# Fitting a Nanobody to an Anti-Sigma Factor Antagonist

The target is an anti-sigma factor antagonist from Cytophagales: MKYSIDKQAKYVVVQPHEEKIDASLAPELKTLFINLAADGDKSFVLNMADVKYVDSSGLSAVLFGNRLANEQKGSFVLTNIGDHVMKLIKISQLDRVLAIYTTLEAGIDAVLLNHAEQNLKSENEE

The starting nanobody, which is the first reference: EVQLVESGGGLVQPGGSLRLSCAASGRTSSINGMGWFRQAPGQEREFVALIDVKRDITDYSDSAKGRFTISRDNAKNTVYLQMNSLKPEDTGVYFCAASSRGPYRRPYWGQGTQVTVSS

Structure prediction before any mutation:
């Protein structure tokens, strides 16, 4: 699977450079999230700008990344979702589970706000 | 849906003070936290201050501690940022931010107000 990684202090941007994410690539995407989490990255920004098609296996890999981020108290956001992928997400009623933003910048801003809110809660639980 | 409108920005000399306001309107009962981020050109937004609207518990960035104070007026759904001892490094666009309660924690942002600190 072709992809780019941009690691930042509070999040990592993952951008697949594939037009399709299907059963042939879904295991690689899951492994990528596992490896990023093992490296200490808790929040994932998935930039889908190049992706035109996702099947049920690809969607399962996205949901895996979302679950992993939530279990480690991080954020998972999707950005630059194309029309076809958006229709699949809505038909599957996953727009109620997944955080979706039109632009990469809006997704990053959302992660930064969530990080600030989690810090506020953590300090007060001490 | 929540709308946020900032005001109070301007040009000020180093050492000066400004008070920013952010008025929230719309479905404001869903707001969990409100606060301020700032942004210089070409950079990502930087956390400044946040207040939990239920508990009135606050947090500040290291650069804001001791100089800036966030407060709110529950009757008006408004938060304030009192900025004292301003430095040129504080220059930027200040955005009001709010997050909603619920499973999605949807962020809301204002359009920003410019703060310029220069001699």
């Amino acid at each position: 699977m072709k992809y780019s990684i941009d690691k930042q202090a509070k999040y990592v941007v993952v951008q697949p450079h594939e037009e399709k994410i299907d059963a042939s690539l879904a295991p690689e995407l899951k492994t990528l999230f596992i490896n990023l989490a093992a490296d200490g990255d808790k929040s994932f920004v998935l930039n889908m700008a190049d992706v035109k098609y996702v099947d049920s296996s690809g969607l399962s890999a996205v949901l895996f990344g979302n679950r992993l981020a939530n279990e480690q108290k991080g954020s998972f956001v999707l950005t630059n979702i194309g029309d076809h992928v958006m229709k699949l997400i809505k038909i599957s009623q996953l727009d109620r589970v997944l955080a979706i933003y039109t632009t990469l910048e809006a997704g990053i801003d959302a992660v930064l706000l969530n990080h600030a809110e989690q810090n506020l809660k953590s300090e007060n639980e001490e | 849906e929540v709308q946020l409108v900032e005001s109070g920005g301007g040009l000020v000399q180093p050492g000066g003070s400004l008070r920013l306001s952010c008025a929230a309107s719309g479905r404001t009962s869903s707001i969990n936290g409100m606060g301020w981020f700032r942004q210089a050109p070409g950079q990502e937004r930087e956390f400044v201050a946040l207040i939990d609207v239920k508990r009135d518990i606050t947090d500040y960035s290291d650069s804001a501690k001791g100089r800036f104070t966030i407060s709110r007026d529950n009757a008006k759904n408004t938060v304030y940022l009192q900025m004292n001892s301003l430095k040129p490094e504080d220059t930027g666009v200040y955005f009001c931010a709010a997050s909603s309660r619920g499973p999605y924690r949807r962020p809301y942002w204002g359009q920003g107000t410019q703060v310029t600190v220069s001699s």

Every structure and every binding effect described here was computed, not measured in a laboratory.

## CDR2 and CDR3 together

The first candidate carried four edits, numbered sequentially along the binder chain: Arg55 to His, Ile57 to Val, Tyr104 to Asn and Arg105 to Glu. In CDR2, Arg55 only grazed the target's Lys121 and Asn124, while Ile57 packed against Leu120 and Asn124. In CDR3, Tyr104 lay on Arg96 and Val97, and Arg105 formed a salt bridge with Glu117, though it also sat near the like-charged Lys121. The set was predicted to weaken binding greatly, and the reference stayed. The model gave no dependable pose, so the new contacts cannot be read. Glu105 would bring a negative charge towards Glu117, which may have contributed, but the four edits were not separated.

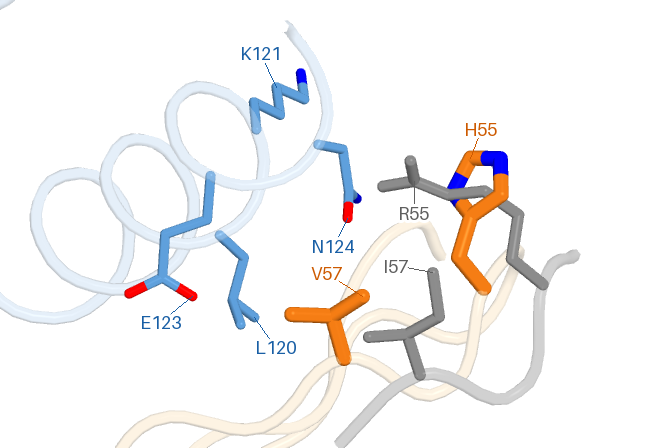
Arg55 to His and Ile57 to Val near target residues Leu120, Lys121, Glu123 and Asn124, with the old side chains gray, the new ones orange and the target's residues blue. Here and below, any dashes link polar atoms that lie close in one sampled model; the discussion ignores those that don't recur across predictions.

The next candidate went back to the reference and took Asn32 to Thr in CDR1, Thr58 to Glu in CDR2, and Arg105 to Ser and Pro107 to Leu in CDR3. Asn32 was lightly placed near Glu117 and Lys121, and Thr58 near Leu120. Arg105 held its salt bridge with Glu117, and Pro107 packed on Tyr101 and Ala110. This candidate came out far behind in the prediction and was not kept. Again the placement was too uncertain to list new contacts. Serine carries no charge to pair with Glu117, one plausible part of the loss.

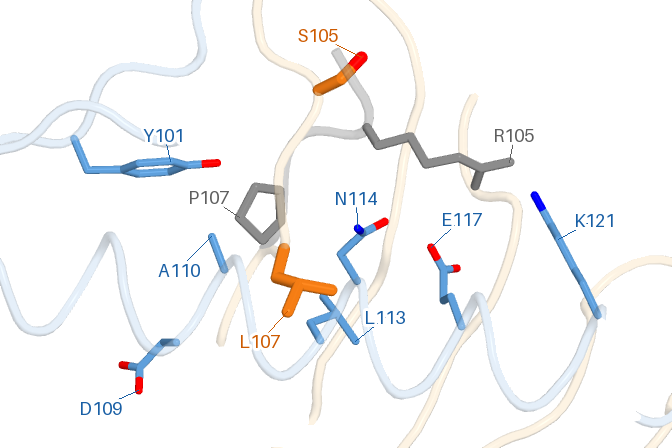
Arg105 to Ser and Pro107 to Leu, laid onto the earlier design's pose, near target residues Tyr101, Asp109, Ala110, Leu113, Asn114, Glu117 and Lys121.

Another set of four followed: Leu50 to Arg, Arg55 to Leu, Asp59 to Phe and Tyr104 to Met. Leu50, in CDR2, packed on Ala116, Glu117 and Leu120 of the target. Asp59 sat near Glu123, negative beside negative, while Arg55 and Tyr104 had the contacts already described. The combination was predicted to be severely damaging, so the reference was unchanged. No trustworthy pose emerged. A likely contributor is Arg50, which would set a charge against the nonpolar Ala116 and Leu120. Removing the like charge at position 59 did not rescue the set.

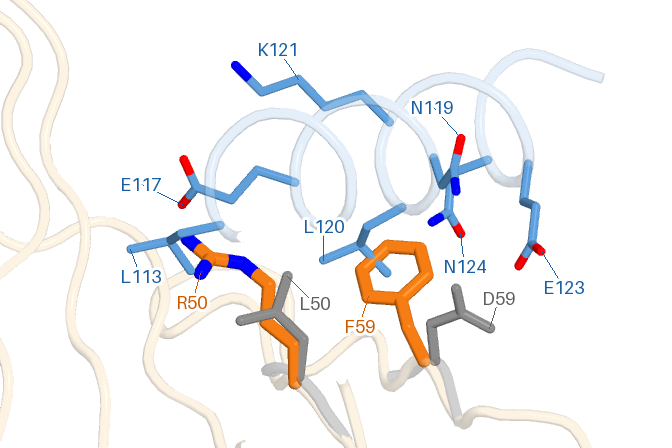
Leu50 to Arg and Asp59 to Phe, laid onto the earlier design's pose, near target residues Leu113, Glu117, Asn119, Leu120, Lys121, Glu123 and Asn124.

## CDR1 opposite Glu117

Here a single edit was made, Gly33 to His. Glycine has no side chain beyond a hydrogen, and at this CDR1 position it came only marginally close to the target's Glu117. The edit was predicted to strengthen binding, and the candidate became the new reference. His33 packed against Glu117. The probable reason is size: histidine fills space that glycine left open.

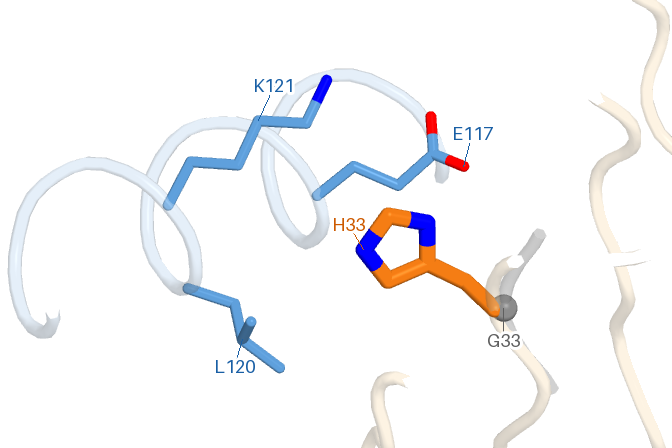
Gly33 to His near target residues Glu117, Leu120 and Lys121.

With His33 in place, the following candidate changed Leu50 to Ser, Ile51 to Phe, Ile57 to Arg and Tyr104 to Thr. Leu50 still covered Ala116, Glu117 and Leu120; Ile57 met Leu120 and Asn124; Tyr104 now packed on Arg96 alone; Ile51 had no steady contact with the target. By the score this was far inferior, and the reference held. The predicted complex was too unsettled to show what replaced those contacts. Ser50 is smaller and more polar than leucine, which probably suits the nonpolar patch poorly, though the blame cannot be assigned to one edit.

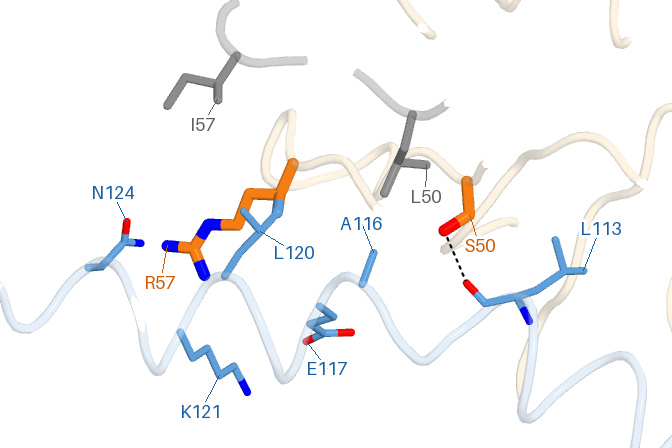
Leu50 to Ser and Ile57 to Arg near target residues Leu113, Ala116, Glu117, Leu120, Lys121 and Asn124.

Position 33 was then revisited with His33 to Tyr, alongside Leu50 to Ile, Thr58 to Ala and Ser99 to Arg. His33 packed on Glu117, Leu50 on its usual three residues, and Thr58 lay lightly by Leu120. Ser99, in CDR3, made a hydrogen bond to Glu117. The candidate was predicted to weaken binding plainly, and it was dropped. Yet Tyr33 reached Glu117, Leu120 and Lys121, Ile50 kept all of leucine's contacts, and Ala58 stayed lightly near Leu120. Arg99 gained a salt bridge with Glu117 and a hydrogen bond to Asn114. Elsewhere, Arg55 gained a hydrogen bond to the backbone of Asn124 and Pro107 packed on Leu113, while Trp109 lost its packing on Leu113. These contacts do not explain the result.

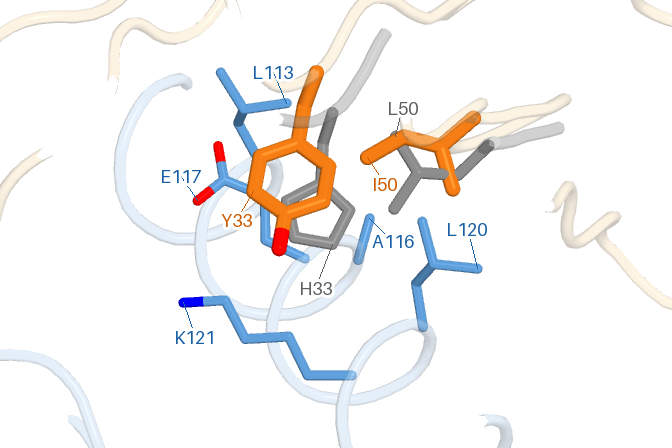
Leu50 to Ile and His33 to Tyr near target residues Leu113, Ala116, Glu117, Leu120 and Lys121.

## The CDR2 turn

The next candidate tested Arg55 to Ser alone. In the current reference, Arg55 had no steady contact with the target. The edit was predicted to be tolerated, with binding about the same, and the reference was kept. Ser55 made no steady contact either, so there was probably little to lose.

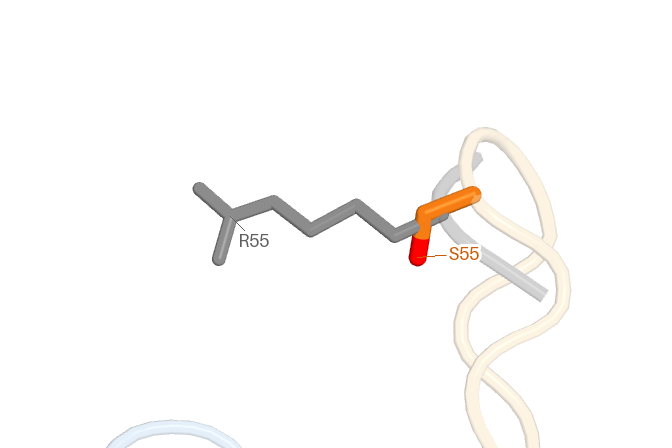
Arg55 to Ser, with no target residue close enough to be drawn.

Its neighbor was also tried alone: Asp56 to Gly. Asp56 had no steady partner on the target. The candidate finished level with the reference in the prediction and did not replace it. Gly56 was equally free of contact, which fits a position facing away from the interaction.

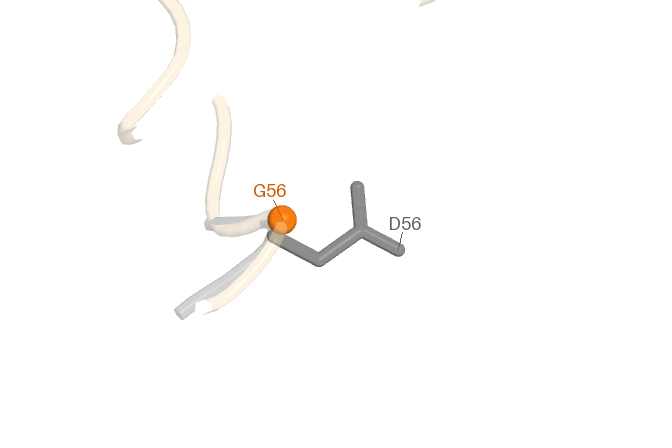
Asp56 to Gly, with no target residue close enough to be drawn.

## CDR3 at Tyr101, CDR2 at the helix

Pro107 to Ala came next, as a single edit. In the reference, this CDR3 proline packed on the target's Tyr101. The change came out behind in the prediction, so proline remained. Ala107 packed on Ala110 instead. Its smaller side chain probably gave up useful contact with Tyr101.

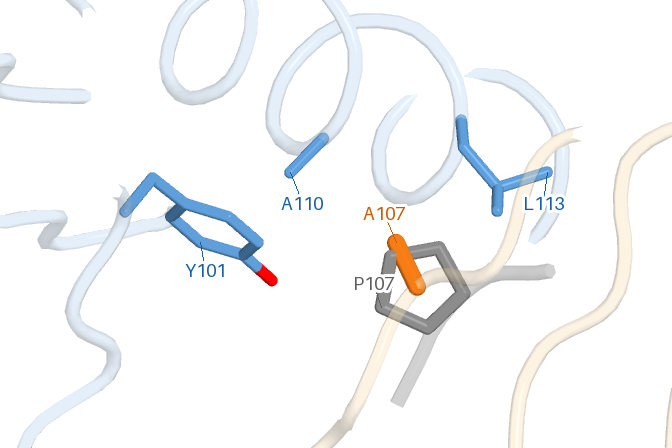
Pro107 to Ala near target residues Tyr101, Ala110 and Leu113.

Leu50 to His then isolated the position that had so far changed only in company. Leu50 packed on Ala116, Glu117 and Leu120. The edit was predicted to be strongly damaging on its own, and the reference stood. No reliable pose was found for His50. The likely reason is that a more polar ring is a poor substitute for leucine beside Ala116 and Leu120.

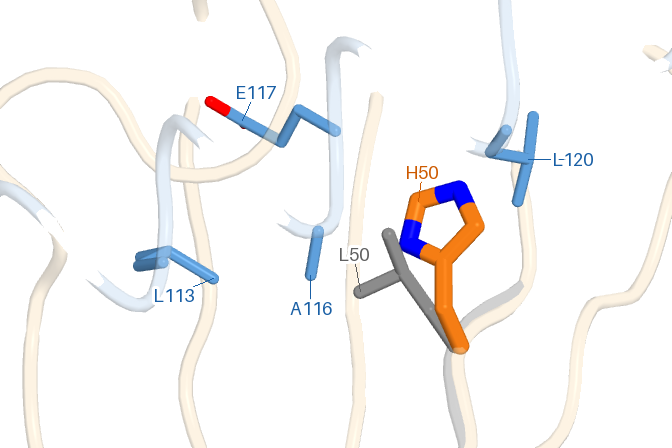
Leu50 to His, laid onto the earlier design's pose, near target residues Leu113, Ala116, Glu117 and Leu120.

A gentler CDR2 edit followed, Asp52 to Glu. Asp52 was only lightly near Leu120. Predicted binding was essentially unchanged, and the reference was retained. Glu52 kept the same slight proximity; the negative charge was preserved, and the contact was minor to begin with.

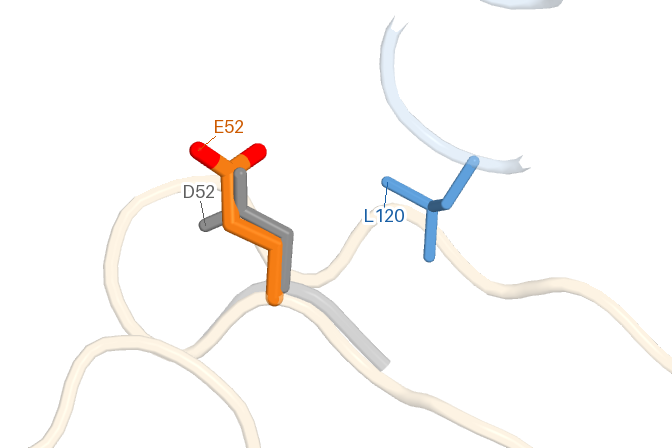
Asp52 to Glu near target residue Leu120.

The following candidate combined Leu50 to Thr, Tyr104 to Phe, Arg105 to Lys and Pro107 to Lys. Leu50 and Pro107 had their familiar packing, and Tyr104 rested on Arg96. Arg105 no longer showed its salt bridge in the reference and simply sat near Lys121, positive beside positive. The set was predicted to weaken binding by a large margin and was rejected. The model could not place it dependably. Thr50, shorter and more polar than leucine, is a plausible contributor, but the edits remain entangled.

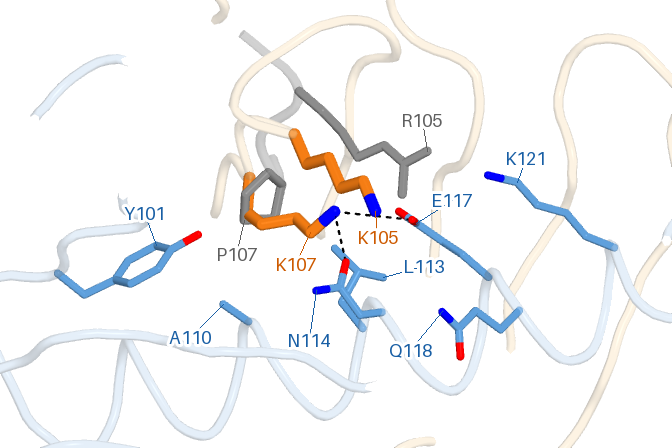
Pro107 to Lys and Arg105 to Lys near target residues Tyr101, Ala110, Leu113, Asn114, Glu117, Gln118 and Lys121.

Threonine appeared at position 50 again, now with Ile57 to Asn, Ser99 to Ile and Pro107 to Gly. The old residues packed on the helix at 50, on Leu120 and Asn124 at 57, and on Tyr101 at 107, while Ser99 hydrogen-bonded to Glu117. This candidate was far inferior by the score, leaving the reference in place. Its contacts could not be resolved. Isoleucine cannot replace serine's side-chain hydrogen bond, which may have added to the loss.

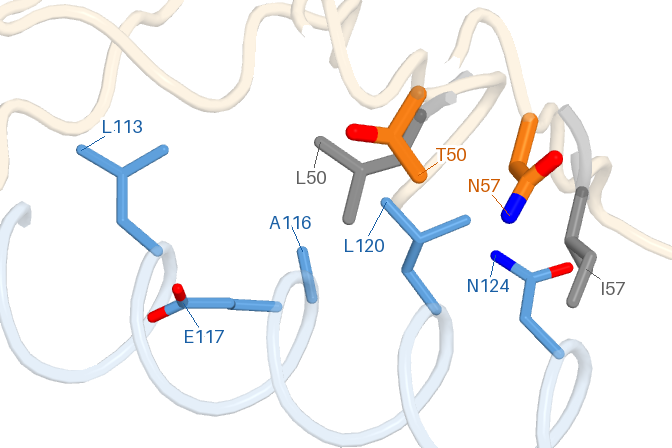
Leu50 to Thr and Ile57 to Asn near target residues Leu113, Ala116, Glu117, Leu120 and Asn124.

## The CDR3 tip and its surroundings

The next candidate left Leu50 alone and changed Asn32 to Lys, Pro103 to Ser, Tyr104 to Pro and Arg105 to Pro. Asn32 had no steady contact, Pro103 skimmed Arg96, Tyr104 packed on Arg96, and Arg105 sat near the like-charged Lys121. Together the edits were predicted to be advantageous, and this candidate became the reference. Pro104 packed on Val97 and Ala99, Ser103 stayed lightly near Arg96, Pro105 came slightly near Asn114, and Lys32 slightly near Lys121. Nonpolar contact from Pro104 may have helped, but no single edit can claim the gain.

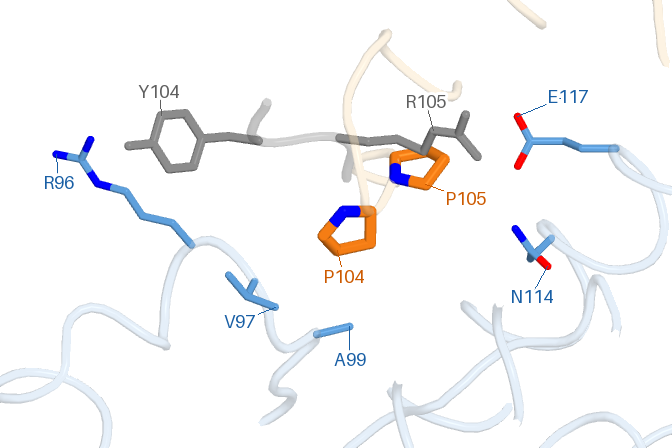
Tyr104 to Pro and Arg105 to Pro, with the old binder laid onto the new pose, near target residues Arg96, Val97, Ala99, Asn114 and Glu117.

On that background came Ser30 to Ile, Arg55 to Ser, Ile57 to Lys and Pro107 to Ala. Ser30 and Arg55 had no steady contact; Ile57 packed on Asn124 and Pro107 on Tyr101. The combination was predicted to be tolerated, about even with the reference, which was kept. Ile30 and Ser55 still touched nothing steadily, while Lys57 packed on Leu120 and Asn124. Ala107 packed on Tyr101 and Ala110, with a hydrogen bond from its backbone to Tyr101, and Ser99 gained packing on Leu113. Keeping contact with Tyr101 may explain why alanine cost less here than it did alone.

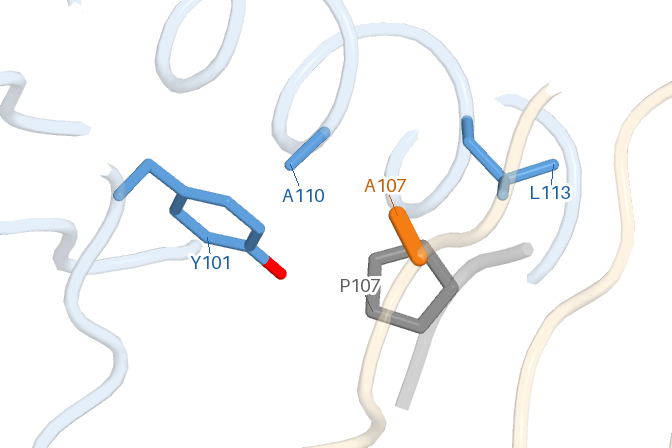
Pro107 to Ala near target residues Tyr101, Ala110 and Leu113.

The best design overall was therefore the one carrying His33, Lys32, Ser103, Pro104 and Pro105, predicted to bind far better than the start: EVQLVESGGGLVQPGGSLRLSCAASGRTSSIKHMGWFRQAPGQEREFVALIDVKRDITDYSDSAKGRFTISRDNAKNTVYLQMNSLKPEDTGVYFCAASSRGSPPRPYWGQGTQVTVSS

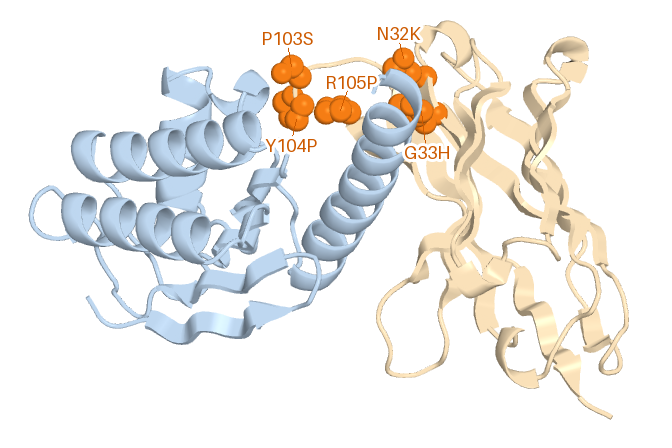
The whole final complex, with the target pale blue, the binder pale orange and the side chains that differ from the start shown as orange spheres.

## What this target wants from a binder

The predictions favor a large nonpolar side chain at position 50, against Ala116, Glu117 and Leu120. Histidine failed there alone; arginine, serine and threonine failed in combinations. Isoleucine kept the contacts, but its set still lost.

At position 33, histidine is favored over glycine, and in the final model it both packs on and hydrogen-bonds to Glu117. Ser99 hydrogen-bonds to the same residue and is worth keeping, although its replacements were never tested alone.

In CDR3, the predictions favor proline at 107 for packing on Tyr101, with alanine acceptable in one combination. Proline at 104, on Val97 and Ala99, and proline at 105 belong to a winning set whose shares are unknown. Position 57 accepted lysine in one set, so its nonpolar character looks less essential than that of Leu50.

Positions 52, 55 and 56 tolerated the single edits tried and offer room for change. Framework residues Phe37, Glu44, Arg45, Phe47 and Trp109 also line the modelled interface, but were never edited; keeping them is the cautious choice. Above all, the predictions advise against placing polar or charged side chains at position 50.